# A nanobody against a Dyella VOC family protein

## The covered surface

The binder covered a patch of strands, short helices and loops on a VOC family protein from an unclassified Dyella. Methionines, prolines and tyrosines made much of this surface hydrophobic, with charged residues scattered among them.

Target sequence: MDVTAYLMFDGRCEEAFQFYERCLGGKIQRLVRYSDMPDCPPEMKQAVGDRIAHVNLKVDGCMLMGSDSGDPQKYPHEGYKGFSVCINSQDVDQAEKVFQALSEQATTITMPLSKTSWSERFGMLVDRYGVEWMVNVDMRG

Starting nanobody (VHH): QVQLQESGGGLVQAGGSLRLSCAASGNEVSAIIMGWYRQAPGKEREFVAAIMDINADLYADSVKGRFTISRDNAKNTVYLQMNSLKPEDTAVYYCASIPKLYWGQGTQVTVSS

The two are predicted to dock like this:
């Protein structure tokens, strides 16, 4: 059994996942466009454009998933509230590199990456797509 | 491997209604999009409708407002409710799963004037 986040976007899913691939060092394994449907009519291809029906990003045995709405009137993207995607690393240098990369054009740096009383490094941000992240390195005892 | 089986076709008078079903069985495939297509004699296969549960109900212009696609994931079944049928809707209707493309065997819909 695996548990993963499924991130919903408003047309920026491919851009976001290419960004996450660069920041996290993973690999996009599967990318399905609405326009990949067989015999997609030209008017429908124009309406859905390059919107992503599904994408998987594999990172160190974990997975992140996402999609765009294909029909924003019925399925609007309303943003992210009340959760974060947490990146746990055993390597301070990796955590600092990932935090800095995700911080590029970030909406908010909620908590700069730093040592706390309970974490060797902990930081929080809202990225350029509105996704909330935590980056954490556990203390080594 | 996935098997798709359509049912619910038949003969109906213009203005009538039919509900098609597409039951999926076999090895679980993570179908992202389920679609309905149709092919009339002597014509190319054309797109009718597609569903992605959380993001899209998509329709060809020729069927908008008359046809409704829906999905029952507990039964691994996709439905096509066809209302206000016209003679030009006469075709063999096929169910498809995307991205790994599997097709059903088709079900005949005949709309008499």
């Amino acid at each position: 059994m695996d548990v993963t986040a499924y991130l919903m976007f408003d047309g920026r899913c491919e851009e976001a996942f290419q960004f996450y691939e660069r920041c996290l060092g993973g690999k996009i394994q599967r990318l399905v466009r609405y326009s990949d449907m067989p015999d997609c009519p030209p008017e429908m291809k124009q309406a859905v454009g390059d919107r992503i029906a599904h994408v998987n990003l594999k990172v160190d045995g974990c997975m992140l998933m996402g999609s765009d709405s294909g029909d924003p009137q019925k399925y609007p993207h309303e943003g992210y509230k009340g959760f974060s995607v947490c990146i746990n690393s055993q390597d301070v240098d990796q955590a600092e590199k990932v935090f800095q990369a995700l911080s590029e054009q970030a909406t908010t740096i909620t908590m700069p990456l730093s040592k706390t009383s309970w974490s060797e490094r902990f930081g929080m941000l809202v990225d350029r797509y509105g996704v909330e992240w935590m980056v954490n390195v556990d203390m080594r005892g | 491997q996935v098997q798709l089986q359509e049912s619910g076709g038949g003969l109906v008078q213009a203005g009538g209604s039919l509900r098609l079903s597409c039951a999926a069985s076999g090895n679980e495939v993570s179908a992202i999009i389920m679609g309905w297509y149709r092919q009339a004699p002597g014509k190319e296969r054309e797109f009718v409708a597609a569903i992605m549960d959380i993001n899209a109900d998509l329709y060809a212009d020729s069927v908008k407002g008359r046809f409704t696609i829906s999905r029952d994931n507990a039964k691994n079944t996709v439905y096509l409710q066809m209302n206000s049928l016209k003679p030009e809707d006469t075709a063999v209707y096929y169910c498809a799963s995307i991205p790994k493309l599997y097709w059903g065997q088709g079900t005949q819909v005949t709309v008499s004037s």

All structures and outcomes here were computed, and none was confirmed by experiment. Numbering runs sequentially along each chain rather than by an antibody scheme, and residues are the binder's unless marked as the target's.

At the start, CDR1 lay against target A53 and H54, while CDR2 reached target Y34, M44, K74 and Y75. CDR3 and several framework residues gathered around target P38.

## CDR2 and neighbouring positions

Step 1 made Y59->K in CDR2, where the tyrosine had grazed target M44. Predicted binding deteriorated, and the starting design remained the current lead. The lysine grazed the same residue, but N55 lost its hydrogen bonds to target S67 and G70, and I33 left target Y34. The ring may have helped to position the loop.

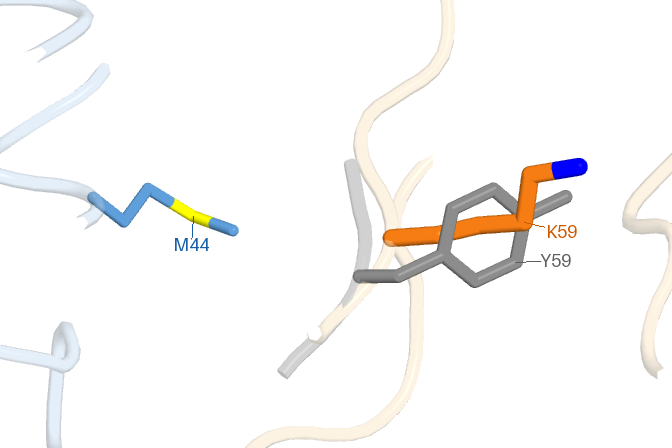
Y59->K beside target M44, with the old side chain in gray, the new one in orange and target residues in blue. Only one of the repeated predictions is pictured each time, with dashes for its possible hydrogen bonds; a bond that most other predictions lack is treated as absent in the text.

Step 2 combined A31->V/I32->V/A56->Q/Y59->F. A31 had made no lasting contact, I32 had rested on target A53 and H54, A56 had lain against target Y34 and G70, and Y59 had skimmed target M44. With these mutations the complex was predicted to be more stable, and the variant became the current lead. Binder V32 kept its partners and added target V32, Q56 settled on target Y75, and the D57 backbone hydrogen-bonded to that tyrosine. V31 and F59 made only glancing contact. A closer fit of both loops may explain the gain, but no single mutation could be credited.

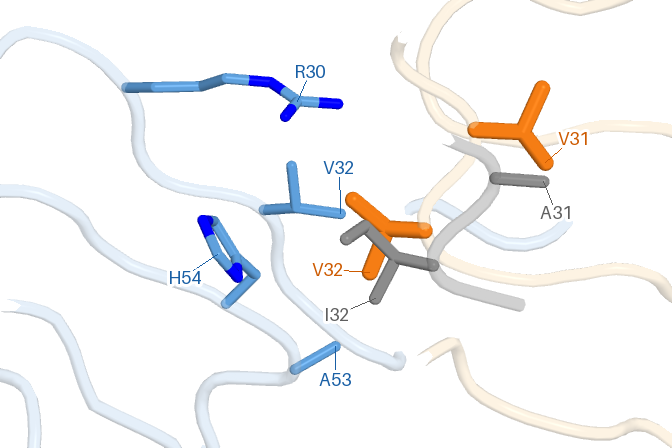
I32->V and A31->V with target R30, V32, A53 and H54.

Step 3, I54->S, replaced an isoleucine lying against target Y6 and M8. It yielded a binder predicted to grip more firmly, which was carried forward. The serine still touched target Y6, and neighbouring D53 gained hydrogen bonds to target Y6 and H54. The smaller side chain probably let the loop sit more comfortably on the strands.

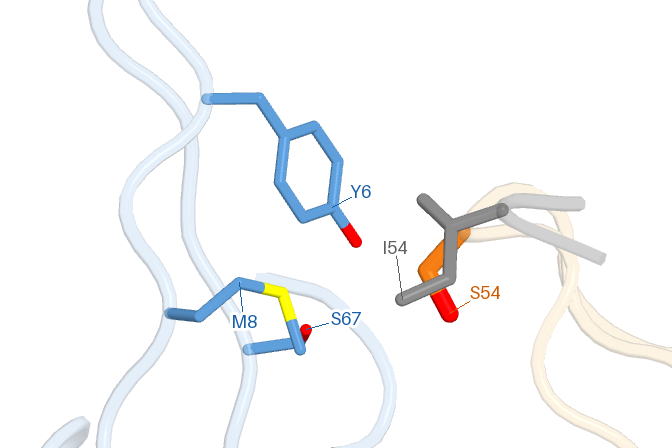
I54->S with target Y6, M8 and S67.

Step 4 made S30->V/M52->A/D53->L/Q56->Y. S30 had grazed target R30, M52 had touched target Y34, and D53 had bonded to target Y6 and H54. Q56 had lain on target Y75 while hydrogen-bonding to the backbone of target G70. Predicted binding remained comparable, so the current lead stayed. V30 met target R30, A52 and L53 retained contact with target Y34 and H54 respectively, and Y56 spread over target M8, D68, S69 and Y75. Added packing may have offset the lost hydrogen bonds.

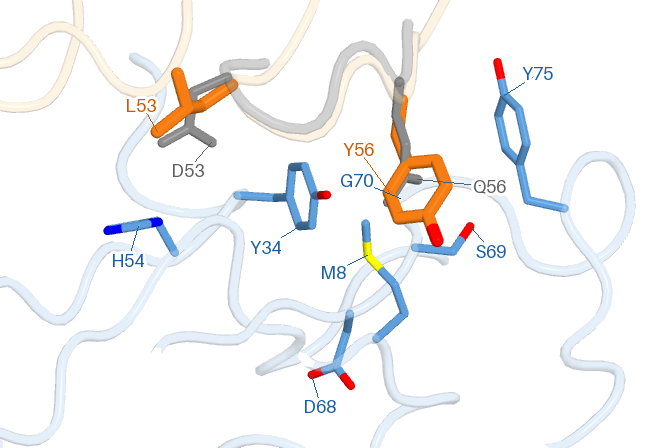
Q56->Y and D53->L with target M8, H54, D68, S69 and Y75.

Step 5, F59->Y, restored the original residue where phenylalanine had brushed target M44 and K74. The modelled complex was about as stable as before, and F59 was kept. Tyrosine made the same faint contacts. Together with the lysine result, this suggested that the ring mattered and its hydroxyl did not.

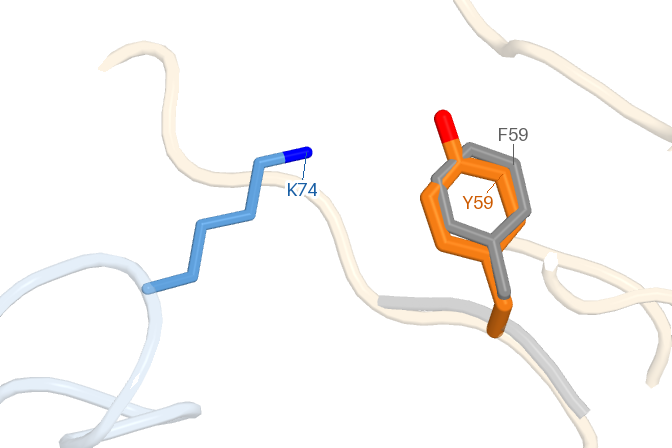
F59->Y beside target K74.

Step 6 made S54->G/L58->E/F59->N/P99->L. S54 had touched target Y6, L58 had nestled against target Y34, M44 and G70, F59 had skimmed target M44 and K74, and P99 in CDR3 had rested on target V32. This binder was predicted to grip far less firmly and was dropped. It could not be placed reliably on the target, so its contacts were unknown. A charge in the largely hydrophobic site of L58 was one plausible cause among several.

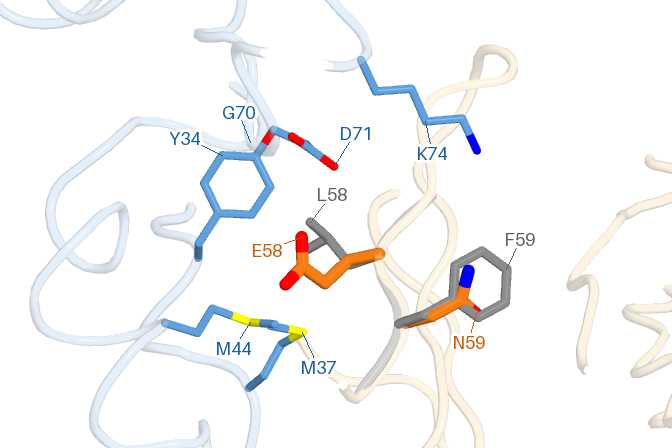
L58->E and F59->N, laid onto the earlier design's pose, with target Y34, M37, M44, G70 and K74.

Step 7 made Q56->Y alone, replacing the glutamine that had met target Y75 and bonded to the backbone of target G70. Predicted binding weakened, and Q56 stayed. The tyrosine covered target M8, S69 and Y75, but D57 lost its backbone bond to target Y75 and L58 left target M44. The ring probably displaced its neighbours, a cost that the accompanying mutations in step 4 may have relieved or offset.

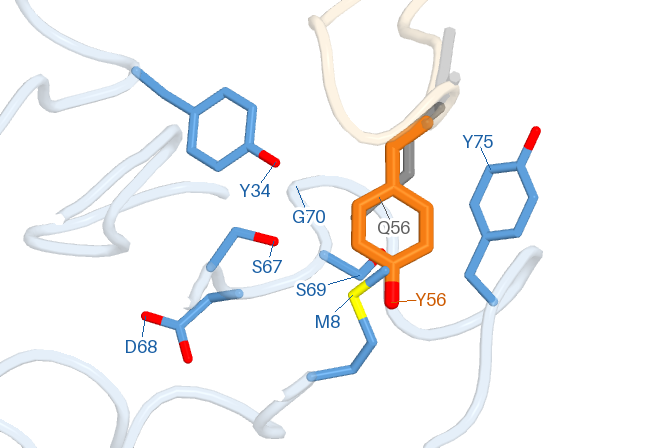
Q56->Y with target M8, S69, G70 and Y75.

## CDR1 and the contacts around the target's strands

Step 8, V29->E, changed a CDR1 residue with no persistent target contact. The complex was predicted to be more stable with this mutation, and the variant became the current lead. The glutamate had no steady partner either, although Q56 switched its hydrogen bond from target G70 to target S69. The contacts did not explain the gain.

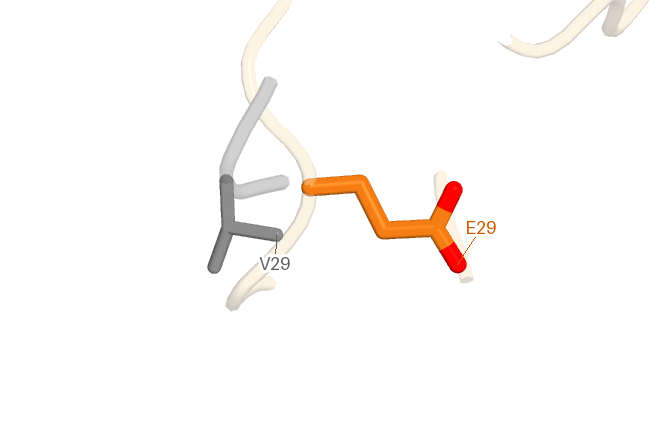
V29->E, with no target residue close enough to be drawn.

Step 9 combined V32->E/Q56->I/I98->T/P99->S. Binder V32 had rested on target V32, A53 and H54, Q56 on target S69 and Y75, I98 on target D36 and P38, and P99 on target V32. The predicted grip was far weaker, and the current lead stood. No dependable binding arrangement emerged. Making three nonpolar contact residues polar while removing the Q56 amide may have spoiled the chemical match, though the effects could not be separated.

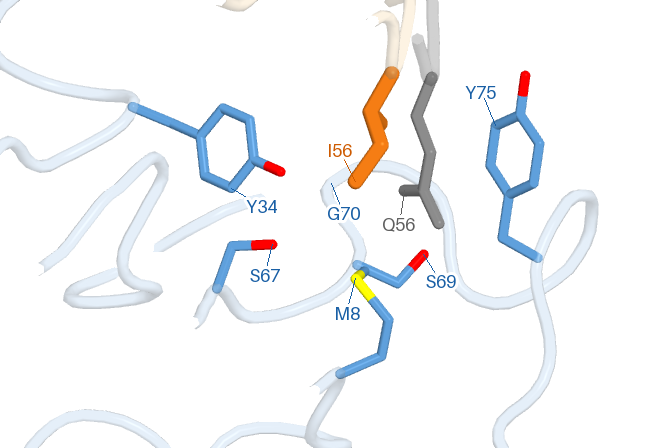
Q56->I with target M8, Y34, S69, G70 and Y75.

Step 10 made I33->V/Q56->I/D57->I/P99->L. I33 had touched target M37 and A53, Q56 target S69 and Y75, and P99 target V32. D57 had formed a salt bridge with target K74 and hydrogen bonds with target Y75. Predicted binding deteriorated sharply, and nothing was kept. The binder's placement was too uncertain to read contacts from, but stripping the polar groups from positions 56 and 57 may have contributed.

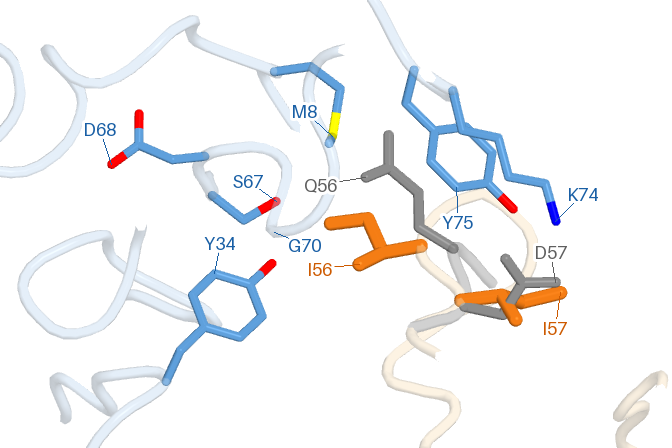
Q56->I and D57->I, laid onto the earlier design's pose, with target S67, G70, K74 and Y75.

Step 11 made V32->A/D53->H/S54->L/P99->Y along the strands. Binder V32 had touched target V32, A53 and H54, D53 had bonded to target Y6 and H54, S54 had met target Y6 and M8, and P99 had met target V32. The modelled complex was less stable, and the variant was set aside. A32 lost steady contact, H53 touched the old partners without hydrogen bonds, and L54 kept the serine's partners. Y99 reached target R30, V32 and H54, while I33 came off target M37 and A53. Loosened CDR1 packing was a likely contributor.

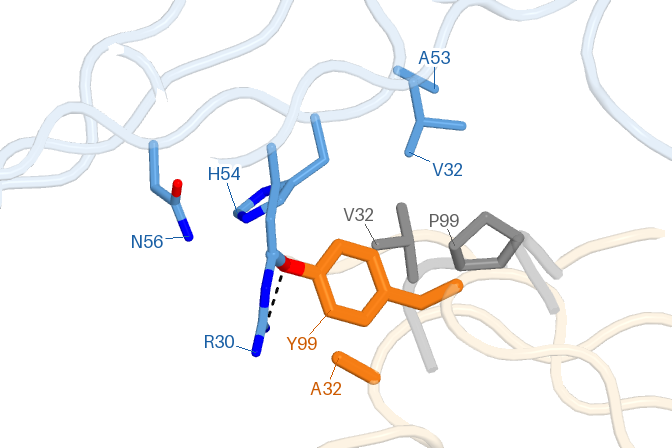
P99->Y and V32->A with target R30, V32, A53 and H54.

Step 12, S30->T, altered the CDR1 serine that had grazed target R30. It gave a binder expected to grip about as firmly as the current lead, and S30 stayed. Threonine lay more fully against that arginine, while I98 left target D36. Extra packing on a long, flexible side chain apparently added little.

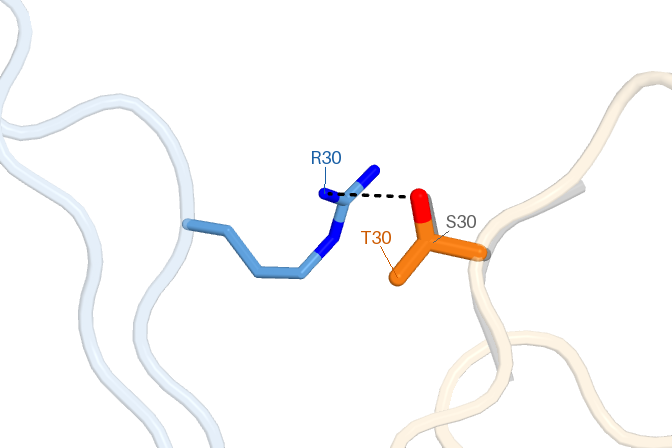
S30->T beside target R30.

Step 13, D53->S, shortened the CDR2 aspartate that had hydrogen-bonded to target Y6 and H54. Predicted binding remained comparable, and D53 was retained. The serine only brushed those residues. The bonds therefore seemed dispensable, perhaps because they barely repaid the cost of taking a carboxylate out of water, and they were probably not the source of the gain in step 3.

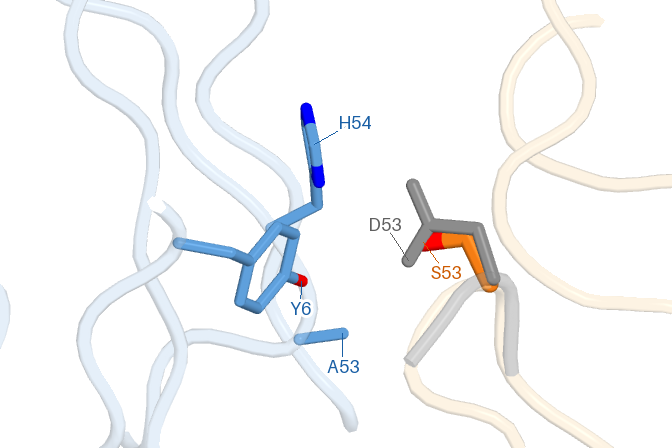
D53->S with target Y6, A53 and H54.

## Around target Y75 and target R30

Step 14 combined I33->V/M52->A/D53->L/D57->I. I33 had touched target M37 and A53, M52 target Y34, D53 target Y6 and H54, and D57 target K74 and Y75. The complex was predicted to be far less stable, and the mutations were discarded. V33 kept only target M37, A52 scarcely reached target Y34, and L53 lay on target H54. I57 grazed target D71 and Y75, with no salt bridge or hydrogen bonds. Since M52->A/D53->L had been tolerated within step 4, suspicion fell on D57->I and I33->V, both shared with step 10.

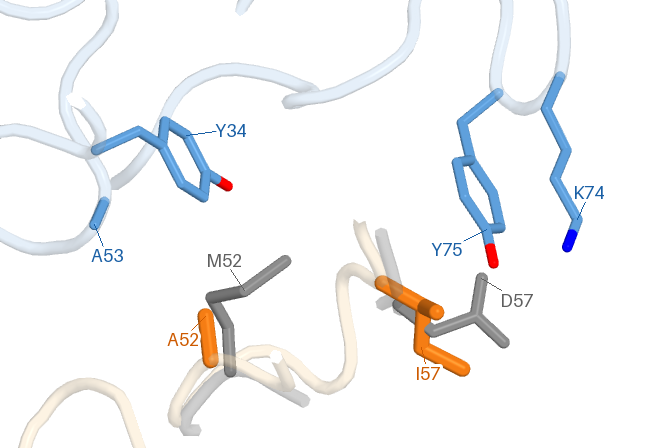
D57->I and M52->A with target Y34, A53, K74 and Y75.

Step 15 made Q56->Y with E29 now present, where the glutamine had bonded to target S69 and lain on target Y75. This yielded a far weaker predicted grip, and the current lead stayed. The ring touched target M8, D68, S69 and Y75, but D53 lost its hydrogen bonds and D57 again lost its backbone bond to target Y75. As in step 7, broader contact seemed to come at the expense of the loop's fit.

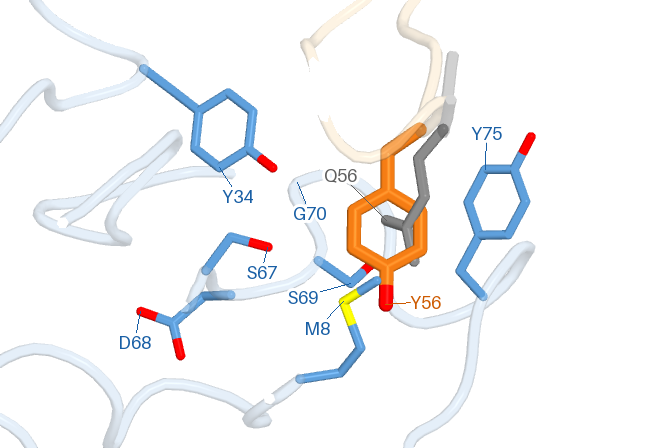
Q56->Y with target M8, D68, S69 and Y75.

Step 16, S30->E, returned to the serine that had lightly touched target R30. The modelled complex was about as stable as before, and the mutation was not kept. Glutamate formed a salt bridge with the arginine, and I98 left target D36. Competition from water may have left the ion pair worth little.

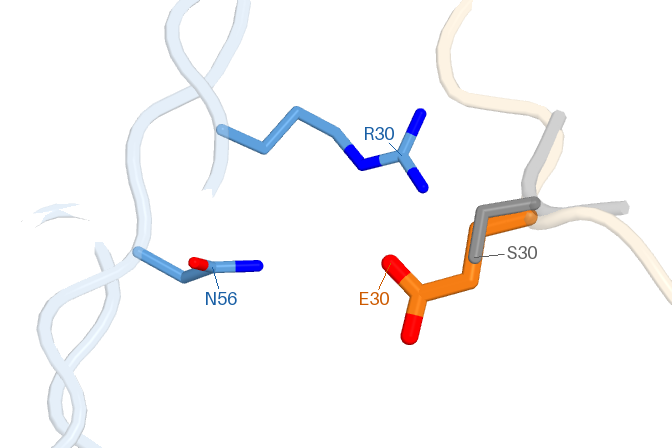
S30->E with target R30 and N56.

Step 17, P99->R, replaced the CDR3 proline that had rested on target V32. The resulting binder was predicted to hold far less firmly and was dropped. The arginine lay against target R30, bringing like charges together, and CDR2 lost contacts with target M8, S69 and Y75. Repulsion probably contributed. Losing proline's rigidity may also have mattered, since every combination that replaced P99 fared worse too.

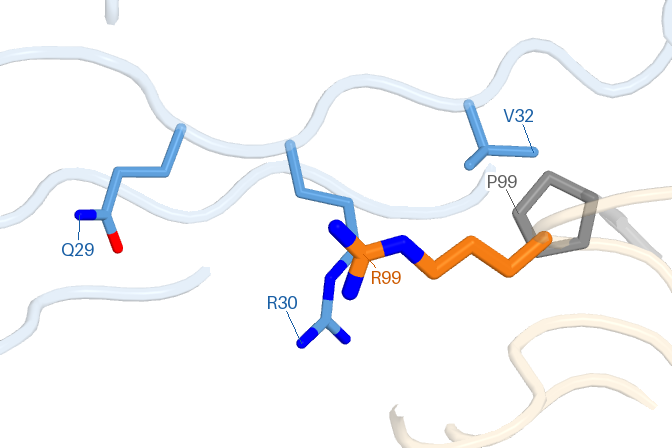
P99->R with target Q29, R30 and V32.

## The whole interface

The best design was the lead from step 8, carrying V29->E/A31->V/I32->V/I54->S/A56->Q/Y59->F. Its predicted binding was far better than that of the start, and its interface was modelled with confidence.

Final sequence: QVQLQESGGGLVQAGGSLRLSCAASGNEESVVIMGWYRQAPGKEREFVAAIMDSNQDLFADSVKGRFTISRDNAKNTVYLQMNSLKPEDTAVYYCASIPKLYWGQGTQVTVSS

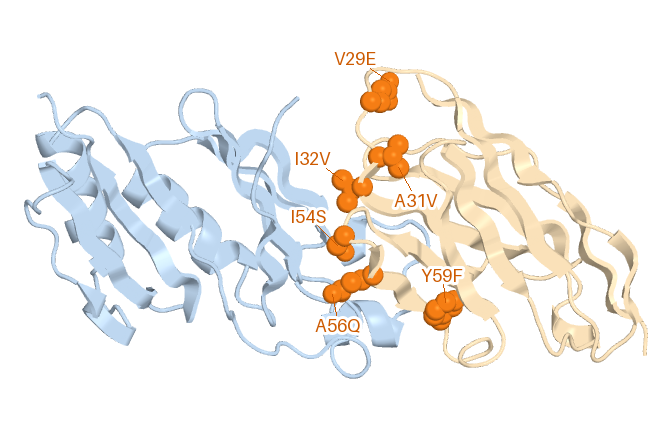
The final complex, with the target in pale blue, the binder in pale orange and side chains that differ from the start as orange spheres.

## What this surface wants from a binder

The predictions favored compact nonpolar side chains over target V32, A53 and H54, supplied by binder V32, I33 and P99. They also favored designs that kept a hydrophobic L58 against target Y34 and M44, and an acidic D57 at target K74 and Y75, although much of this evidence came from combined mutations. Single mutations supported a small serine over isoleucine at 54, a hydrogen-bonding glutamine over tyrosine at 56, an aromatic ring at 59 and, for unclear reasons, glutamate at 29.

Y37, I98, L101 and W103 enclosed target P38, F47 covered target M37, P41 and M44, and R45 paired with target D39. None of these was varied alone, so their importance was inferred from the structure.

The predictions disfavored lysine at 59, arginine at 99 near target R30, and tyrosine at 56 on its own. Combinations that put charges into hydrophobic contacts or removed D57 also fared poorly. Positions 30 and 53 were tolerant: neither adding a salt bridge at 30 nor removing hydrogen bonds at 53 appreciably changed predicted binding.